Target, a HEAT repeat domain-containing protein (possibly one domain of it): MPDNVGSWKPGPRVTELLFVDFDGLTADPDDVISDGLDGGYRERTKALREVLRDPGEDPAGRFLACVALTRWGDPVGYETVVQGAGSPESVPWRGAAYDRLYGHDDTFGVLADAVGDSSDMVEERGTADQRLEAAASLLNVADRVPFDRHISSLLHQDVVAACPDVIKATVARGVVRLTEESPRHDLGLQLALLIEAVGRVDRSWSEEAACHLAAAHPGERALKELSADRDGLPLG

Starting binder, a nanobody: QVQLVESGGGLVRTGGSLRLSCAASGSISYGYRWKWYRQAPGLQREWIATIKFPIWIYYASSVEGRFTGSRENEETVYLYLNNLEPEDTAVYYCEVRGRPGRESYWGQGTQVTVSS

Computed backbone of the complex, before any changes:
Amino acid sequence: MPDNVGSWKPGPRVTELLFVDFDGLTADPDDVISDGLDGGYRERTKALREVLRDPGEDPAGRFLACVALTRWGDPVGYETVVQGAGSPESVPWRGAAYDRLYGHDDTFGVLADAVGDSSDMVEERGTADQRLEAAASLLNVADRVPFDRHISSLLHQDVVAACPDVIKATVARGVVRLTEESPRHDLGLQLALLIEAVGRVDRSWSEEAACHLAAAHPGERALKELSADRDGLPLG
Amino acid sequence: QVQLVESGGGLVRTGGSLRLSCAASGSISYGYRWKWYRQAPGLQREWIATIKFPIWIYYASSVEGRFTGSRENEETVYLYLNNLEPEDTAVYYCEVRGRPGRESYWGQGTQVTVSS
């Protein structure tokens, strides 16, 4: 018997904007977003902003609009990411992409991918600073919000260089959470990936943070990451 | 390096059902999309479904309501084909595709033949 994963149907605007490619053929949203990178985004940006800002539009459709705009380096996409990171429990699409295998909402991870990947658009769009702000906002809540491995999409060299103190503070708060709580998502993995990234610019801090994280019982995936990154260096 | 193997194709009569599977022989990063396509003789390849974890499934209108995608685990997805018609006769392909601008992996396809 099929595992009856509910099929969501886009409304008419989202269908036209994200399920029909620039040649008029049926496509999925990620293919439309990819095709738009070559300038096609100019044709659809205004309408997608209207979808994103419309509270009457289905939350999943608004989420896809945010993903597309952000991936295309659009300021309204980045602004929406910053606002969502400021109040993660209040985003209109909360829970829309729940991952049953890992038990968490994946919508912020998908937005992290869009922010990180948009590095190839920001020169053309003039939005490099807005991308860094959105990335910093997401990194600032990584002790509370699940990203799983999607957190790595934010960890481009320019982001890490611009935001090392934000990342360090997030790791510090996250380690405290692991010692005092039992988060339902794999917080340890996210913290390990953050520690690895900062180690590229501050190895001494990274080595100390890895020891603190390991002592907080962060889970097997986190320990595996810490072990591989240190290349045999002792923890402690 | 990921290799994909589709299976479950075959000959079925009009109105019948099949379950196709796509299995990876290697680790697939979380966040990839699993896509199904089909190609009938002499026609262009047609996108028919995308399974994007965790629960996003998109269908082409030509198969909506008749085909159902699902995820077994991180390495295997299914496509259930119901109420099959002769027009559904095609080679069905699975693709695992990364985010926009990233690489993808393809299976070799499995033949579905629907007789009158």

The site spans helices and loops. It includes an acidic cluster (Asp28, Asp30, Asp31), more acid at Asp113 and Asp117, and nonpolar side chains such as Trp8, Phe19, Phe63 and Leu64. Numbering is sequential along each chain, with no antibody scheme.

No binding was measured; every structure and effect here is a model's prediction. All replacements are in the binder, and each mutant is made from and compared with the current lead, initially the starting design.

## Mutant 1: positions 30 and 58

Q: What happens with aspartate in place of Tyr30 (CDR1) and tryptophan in place of Tyr58 (CDR2)?

A: The mutant is a better predicted binder and becomes the current lead. Tyr30 hydrogen-bonded to target Asp99 and lay against Tyr102 and His150, whereas the aspartate finds no lasting partner. Trp58 keeps target Phe19 and Pro29 and trades Trp8 for Asp28. Its broader ring may suit this surface, though neither replacement is tested alone.

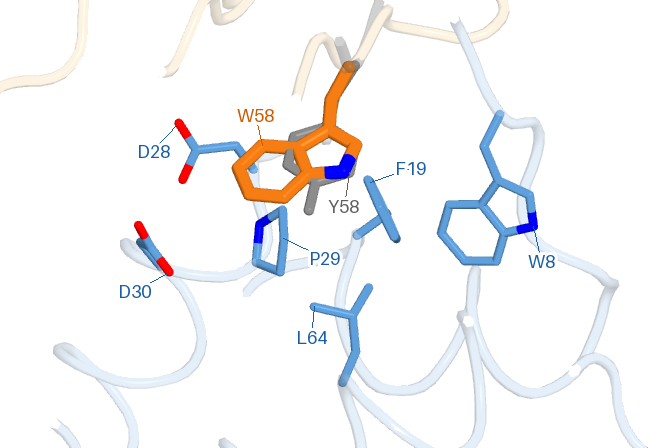
Tryptophan in place of Tyr58 near target Trp8, Phe19, Asp28 and Pro29, with the old side chain gray, the new one orange and target residues blue. Each close-up shows one of several predicted models, with close polar atoms joined by dashes; the text goes by what most predictions agree on, which may be fewer bonds.

## Mutant 2: positions 30 and 33

Q: How does the binder fare with serine in place of Asp30 and leucine in place of Arg33, both in CDR1?

A: The modelled interface deteriorates sharply, so the current lead stays. Ser30 gains a hydrogen bond to target His150, but Leu33 merely rests on target Asp30, where arginine formed salt bridges across the acidic cluster. The binder also shifts. Removing a positive charge from among these carboxylates is the likely cost.

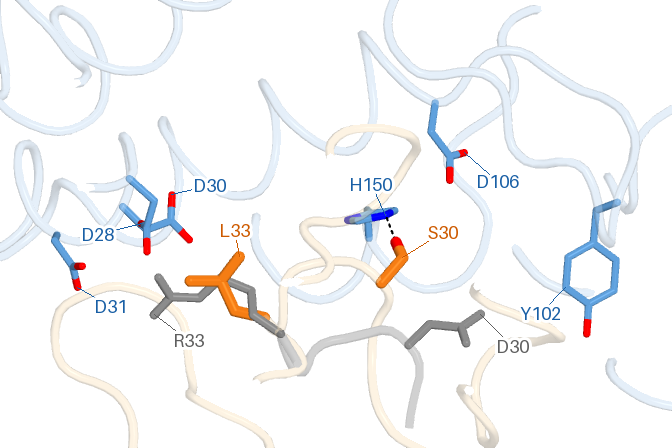
Leucine in place of Arg33 and serine in place of Asp30, with target Asp28, Asp30, Asp31 and His150.

## Mutant 3: positions 52 and 97

Q: What about leucine in place of Lys52 (CDR2) and tyrosine in place of Arg97 (CDR3)?

A: This is a predicted loss, and it is set aside. Lys52 paired with target Asp30 and Arg97 with Asp31; neither neutral replacement holds a contact. The binder moves, and although its Lys35 reaches target Asp30, its Arg33 lets go of Asp28 and Asp31. The cluster appears to favor several positive partners together.

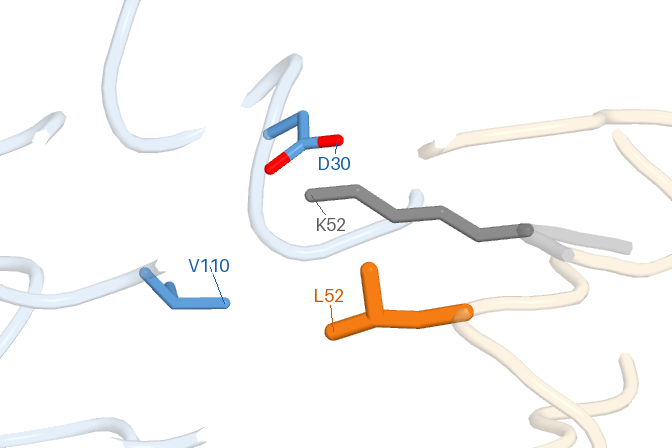
Leucine in place of Lys52, with target Asp30 and Val110.

## Mutant 4: positions 33 and 53

Q: What follows from tyrosine in place of Arg33 and lysine in place of Phe53 (CDR2)?

A: The mutant is much less likely to bind, by the model, and is dropped. No reliable pose emerges, so its contacts cannot be read. Tyrosine cannot reproduce Arg33's salt bridges, and lysine puts a charge where Phe53 lay against target Leu101. Either could matter.

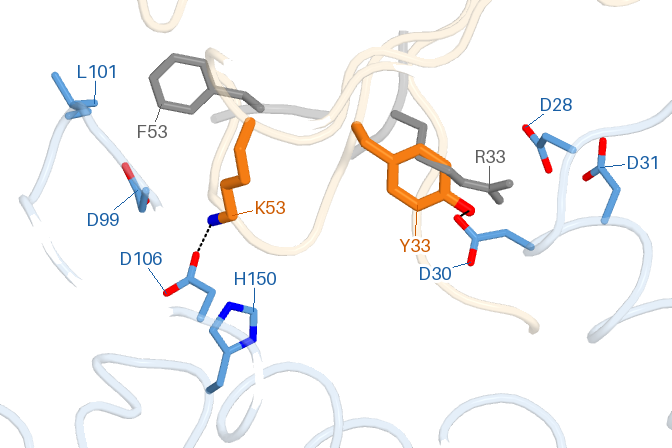
Tyrosine in place of Arg33 and lysine in place of Phe53, with target Asp28, Asp30, Asp31 and Leu101.

## Mutant 5: positions 55 and 99

Q: What is the effect of threonine in place of Ile55 (CDR2) and leucine in place of Arg99 (CDR3)?

A: A large predicted loss leaves the current lead standing. Ile55 sat against the target's Ala97–Asp99 loop, and Arg99 paired with target Asp113 and Asp117. The model cannot place the mutant with confidence, perhaps because it sheds both nonpolar surface and a complementary charge.

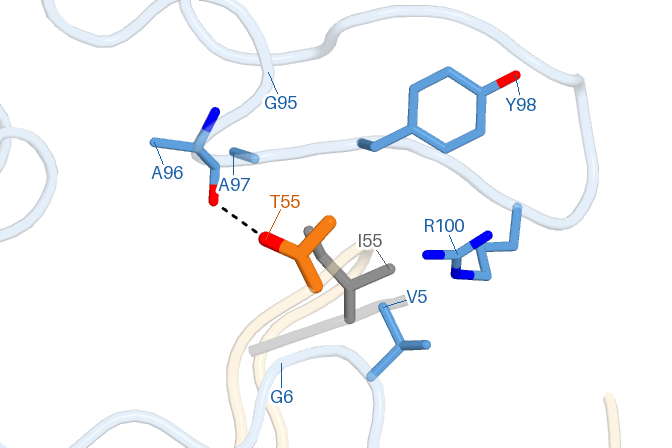
Threonine in place of Ile55, with target Ala96, Ala97 and Tyr98.

## Mutant 6: positions 50 and 57

Q: How does CDR2 respond to histidine in place of both Thr50 and Ile57?

A: The mutant underperforms in silico and is not kept. His50 preserves threonine's hydrogen bond to target Asp28, but His57 loses isoleucine's contact with target Val5, and the binder changes position. The rings may fit less well than the branched side chains did.

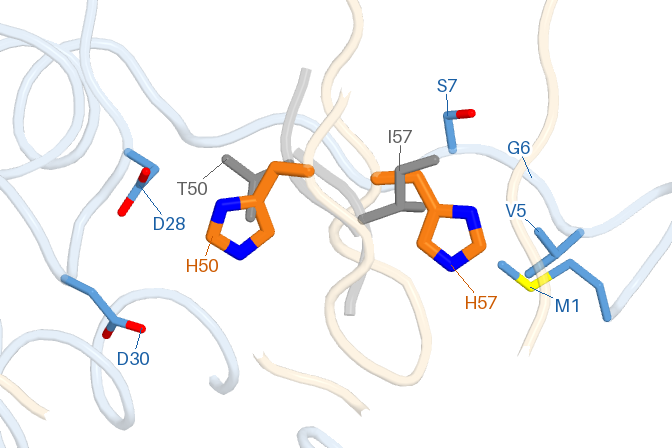
Histidine in place of Ile57 and Thr50, with target Val5 and Asp28.

## Mutant 7: positions 50 and 55

Q: And with asparagine in place of Thr50 and methionine in place of Ile55?

A: The result is a far poorer predicted binder, so the current lead holds. Thr50 bonded to target Asp28 and Ile55 lay along the Ala97 loop, but the mutant has no trustworthy pose to compare. Both replacements keep the broad chemistry while removing a branch near the backbone, so shape may matter here.

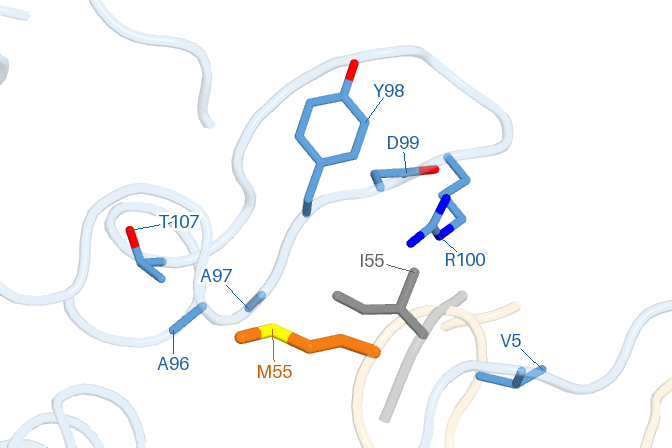
Methionine in place of Ile55, overlaid on the earlier design's pose, with target Ala97, Tyr98 and Asp99.

## Mutant 8: positions 54 and 97

Q: What comes of asparagine in place of Pro54 (CDR2) and lysine in place of Arg97?

A: The modelled interface improves, and this becomes the current lead. Position 54 moves its contact from target Asp99 to Leu101, while Lys97 retains the salt bridge to target Asp31. Binder Trp47 and Trp58 also pick up target Phe19 and Asp30, respectively. Removing proline may let CDR2 settle differently, but the credit belongs to the pair.

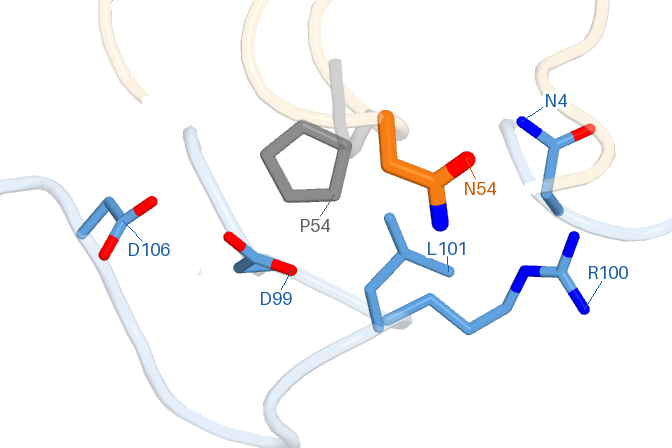
Asparagine in place of Pro54, with target Asp99 and Leu101.

## Mutant 9: positions 33 and 99

Q: How does the design do with threonine in place of Arg33 and tryptophan in place of Arg99?

A: It is less likely to bind, by the model, and goes no further. Thr33 offers a hydrogen bond to target Asp30 instead of salt bridges across the cluster. Trp99 lies over target Arg71, Asp113 and Asp117, giving up the salt bridge to Asp117 and hydrogen bond to Ser153. Added packing apparently cannot make up for the lost charges.

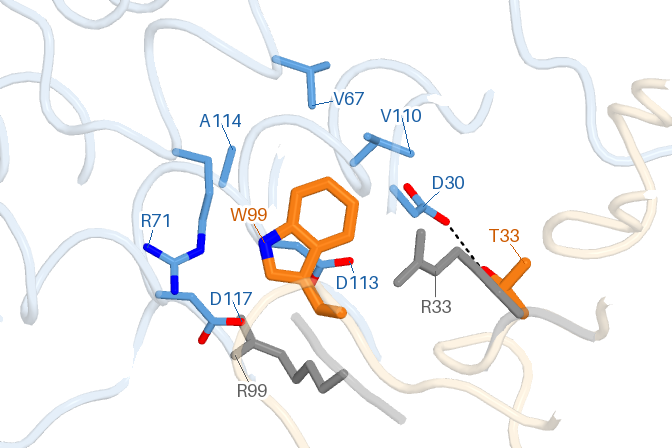
Tryptophan in place of Arg99 and threonine in place of Arg33, with the old binder overlaid on the new pose, near target Asp30, Arg71, Asp113 and Asp117.

## Mutant 10: positions 57 and 100

Q: What happens with valine in place of Ile57 and arginine in place of Pro100 (CDR3)?

A: The pair brings a predicted gain and is carried into the current lead. The shorter Val57 only brushes target Val5 and Gly6. Arg100 forms a salt bridge with target Asp117, which proline only grazed, and binder Arg99 regains contact with Asp113. The new charge pair plausibly outweighs repulsion from nearby target Arg71, though valine may contribute too.

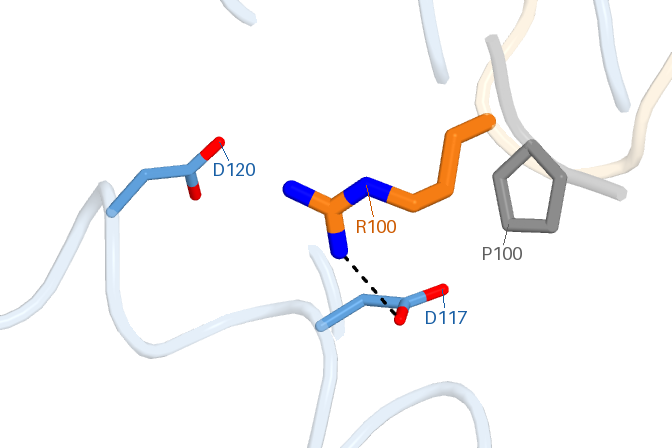
Arginine in place of Pro100, with target Asp117 and Asp120.

## Mutant 11: positions 30 and 52

Q: What about tyrosine in place of Asp30 and leucine in place of Lys52?

A: This poorer predicted binder is discarded. Tyr30 removes a like-charge encounter with target Asp99 and meets Arg149 and His150. Leu52, however, loses the salt bridge to target Asp30, and binder Arg33 releases Asp28 and Asp31. Mutant 3 shows the same release, suggesting that Lys52 helps organize this charge network.

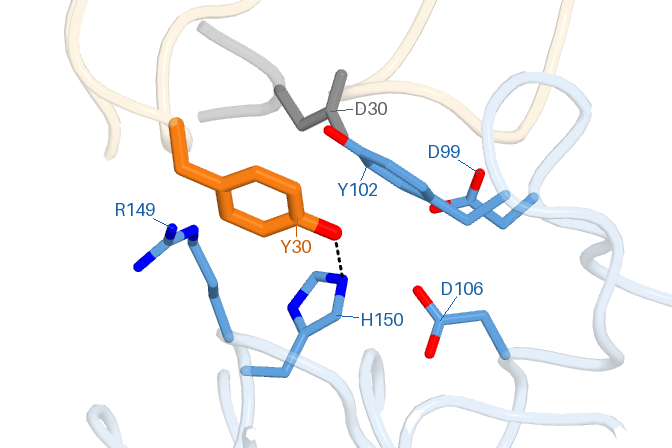
Tyrosine in place of binder Asp30, with target Asp99, Arg149 and His150.

## Mutant 12: positions 56 and 102

Q: What results from phenylalanine in place of Trp56 (CDR2) and lysine in place of Arg102 (CDR3)?

A: In silico the mutant underperforms badly, and the current lead remains. Phe56 keeps target Phe63 and Ala97 and adds Val5, but loses Leu64. Lacking tryptophan's ring NH, it also forfeits the hydrogen bond to the target's Ala96 backbone, a plausible cost. Neither residue at 102 has a steady partner.

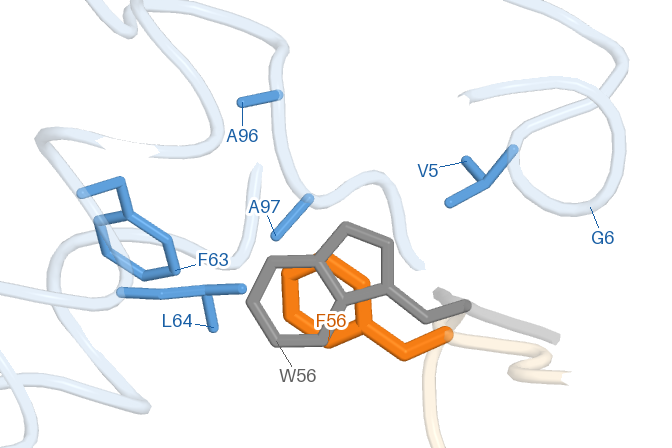
Phenylalanine in place of Trp56, with target Val5, Phe63, Leu64, Ala96 and Ala97.

## Mutant 13: positions 30 and 102

Q: How does tyrosine in place of Asp30 combine with lysine in place of Arg102?

A: The predicted loss is large, and neither is kept. Tyr30 again relieves the like-charge pairing and meets target Arg149 and His150, while Lys102 has no stable contact. Binder Trp47 loses target Phe19, and Trp56 its backbone hydrogen bond. These contacts hardly explain so large a drop. Lys102 is shared with mutant 12, which casts suspicion on that position too.

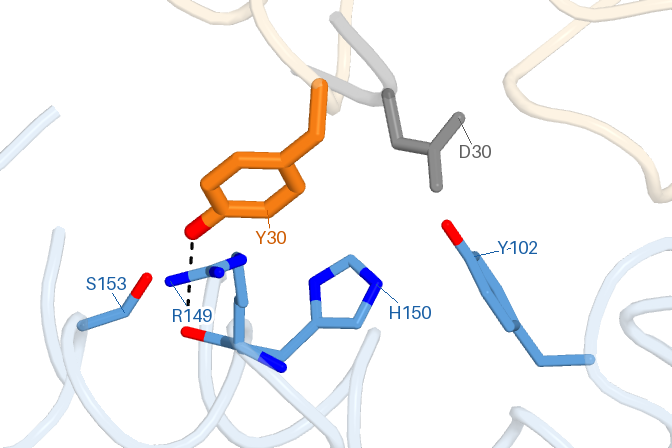
Tyrosine in place of binder Asp30, with target Tyr102, Arg149 and His150.

## Mutant 14: positions 50 and 54

Q: What is the effect of arginine in place of Thr50 and leucine in place of Asn54?

A: The modelled interface deteriorates severely, leaving the current lead unchanged. Thr50 bonded to target Asp28 and Asn54 touched Leu101; the mutant's placement is too uncertain to interpret. Arginine's charge suits the cluster, but it may be too long for threonine's space, and leucine could also be responsible.

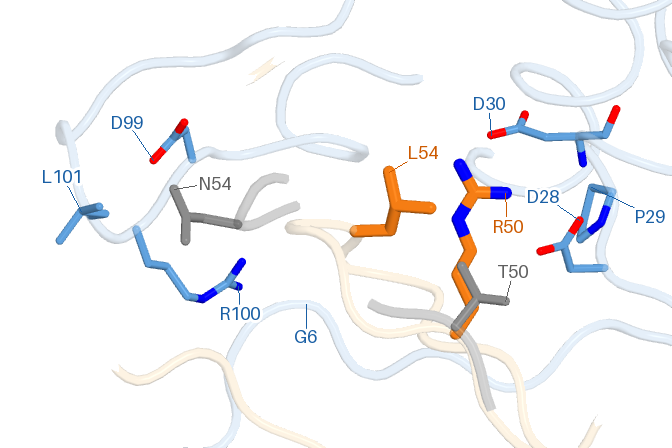
Leucine in place of Asn54 and arginine in place of Thr50, overlaid on the earlier design's pose, with target Asp28, Asp30 and Leu101.

## Mutant 15: positions 33 and 100

Q: What follows from threonine in place of both Arg33 and Arg100?

A: The mutant is a poorer predicted binder and is not adopted. Thr33 again reduces the cluster's salt bridges to a hydrogen bond with target Asp30. Thr100 only skims target Arg71 and Asp117, ending both the repulsion and the salt bridge. Short, neutral side chains seem ill matched to these acidic patches.

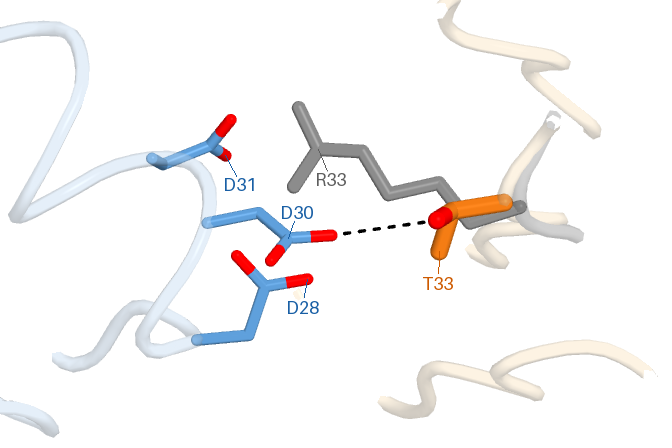
Threonine in place of Arg33, with target Asp28, Asp30 and Asp31.

## The overall lead

Mutant 10 is the best design, a far better predicted binder than the start, with a confidently modelled interface. Its replacements are Asp30, Asn54, Val57, Trp58, Lys97 and Arg100.

Final sequence: QVQLVESGGGLVRTGGSLRLSCAASGSISDGYRWKWYRQAPGLQREWIATIKFNIWVWYASSVEGRFTGSRENEETVYLYLNNLEPEDTAVYYCEVKGRRGRESYWGQGTQVTVSS

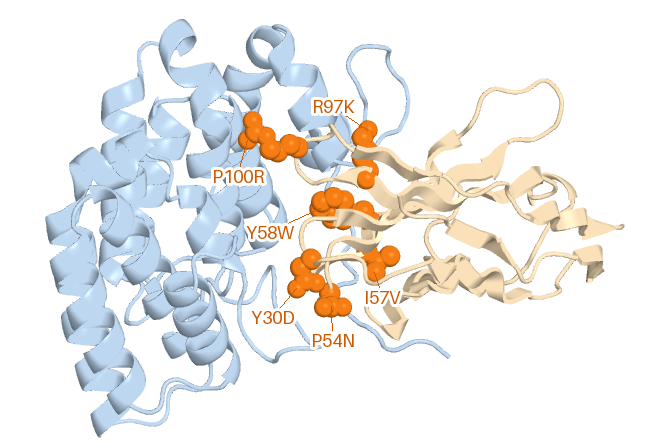
The whole final complex, target pale blue and binder pale orange, with side chains that differ from the start as orange spheres.

## What the target wants

The predictions favor positive charge facing both acidic patches. Binder Arg33, Lys35, Lys52 and Lys97 pair with the target's Asp28, Asp30 and Asp31 cluster, while Arg99 reaches Asp113 and Asp117, and Arg100 joins it at Asp117.

They also favor large aromatics on the nonpolar surfaces: binder Trp47 and Trp58 around target Phe19, and Trp56 against Phe63 and Leu64, bonding to the Ala96 backbone. Compact, branched side chains appear to suit binder positions 50 and 55, with threonine at target Asp28 and isoleucine at Ala97.

Since replacements come in pairs, each preference is an inference. The predictions argue against neutral side chains at binder positions 33, 52 and 99, a smaller ring at 56 and bulk at 50. They also advise caution with lysine at 102, even though that position has no steady contact in the final design.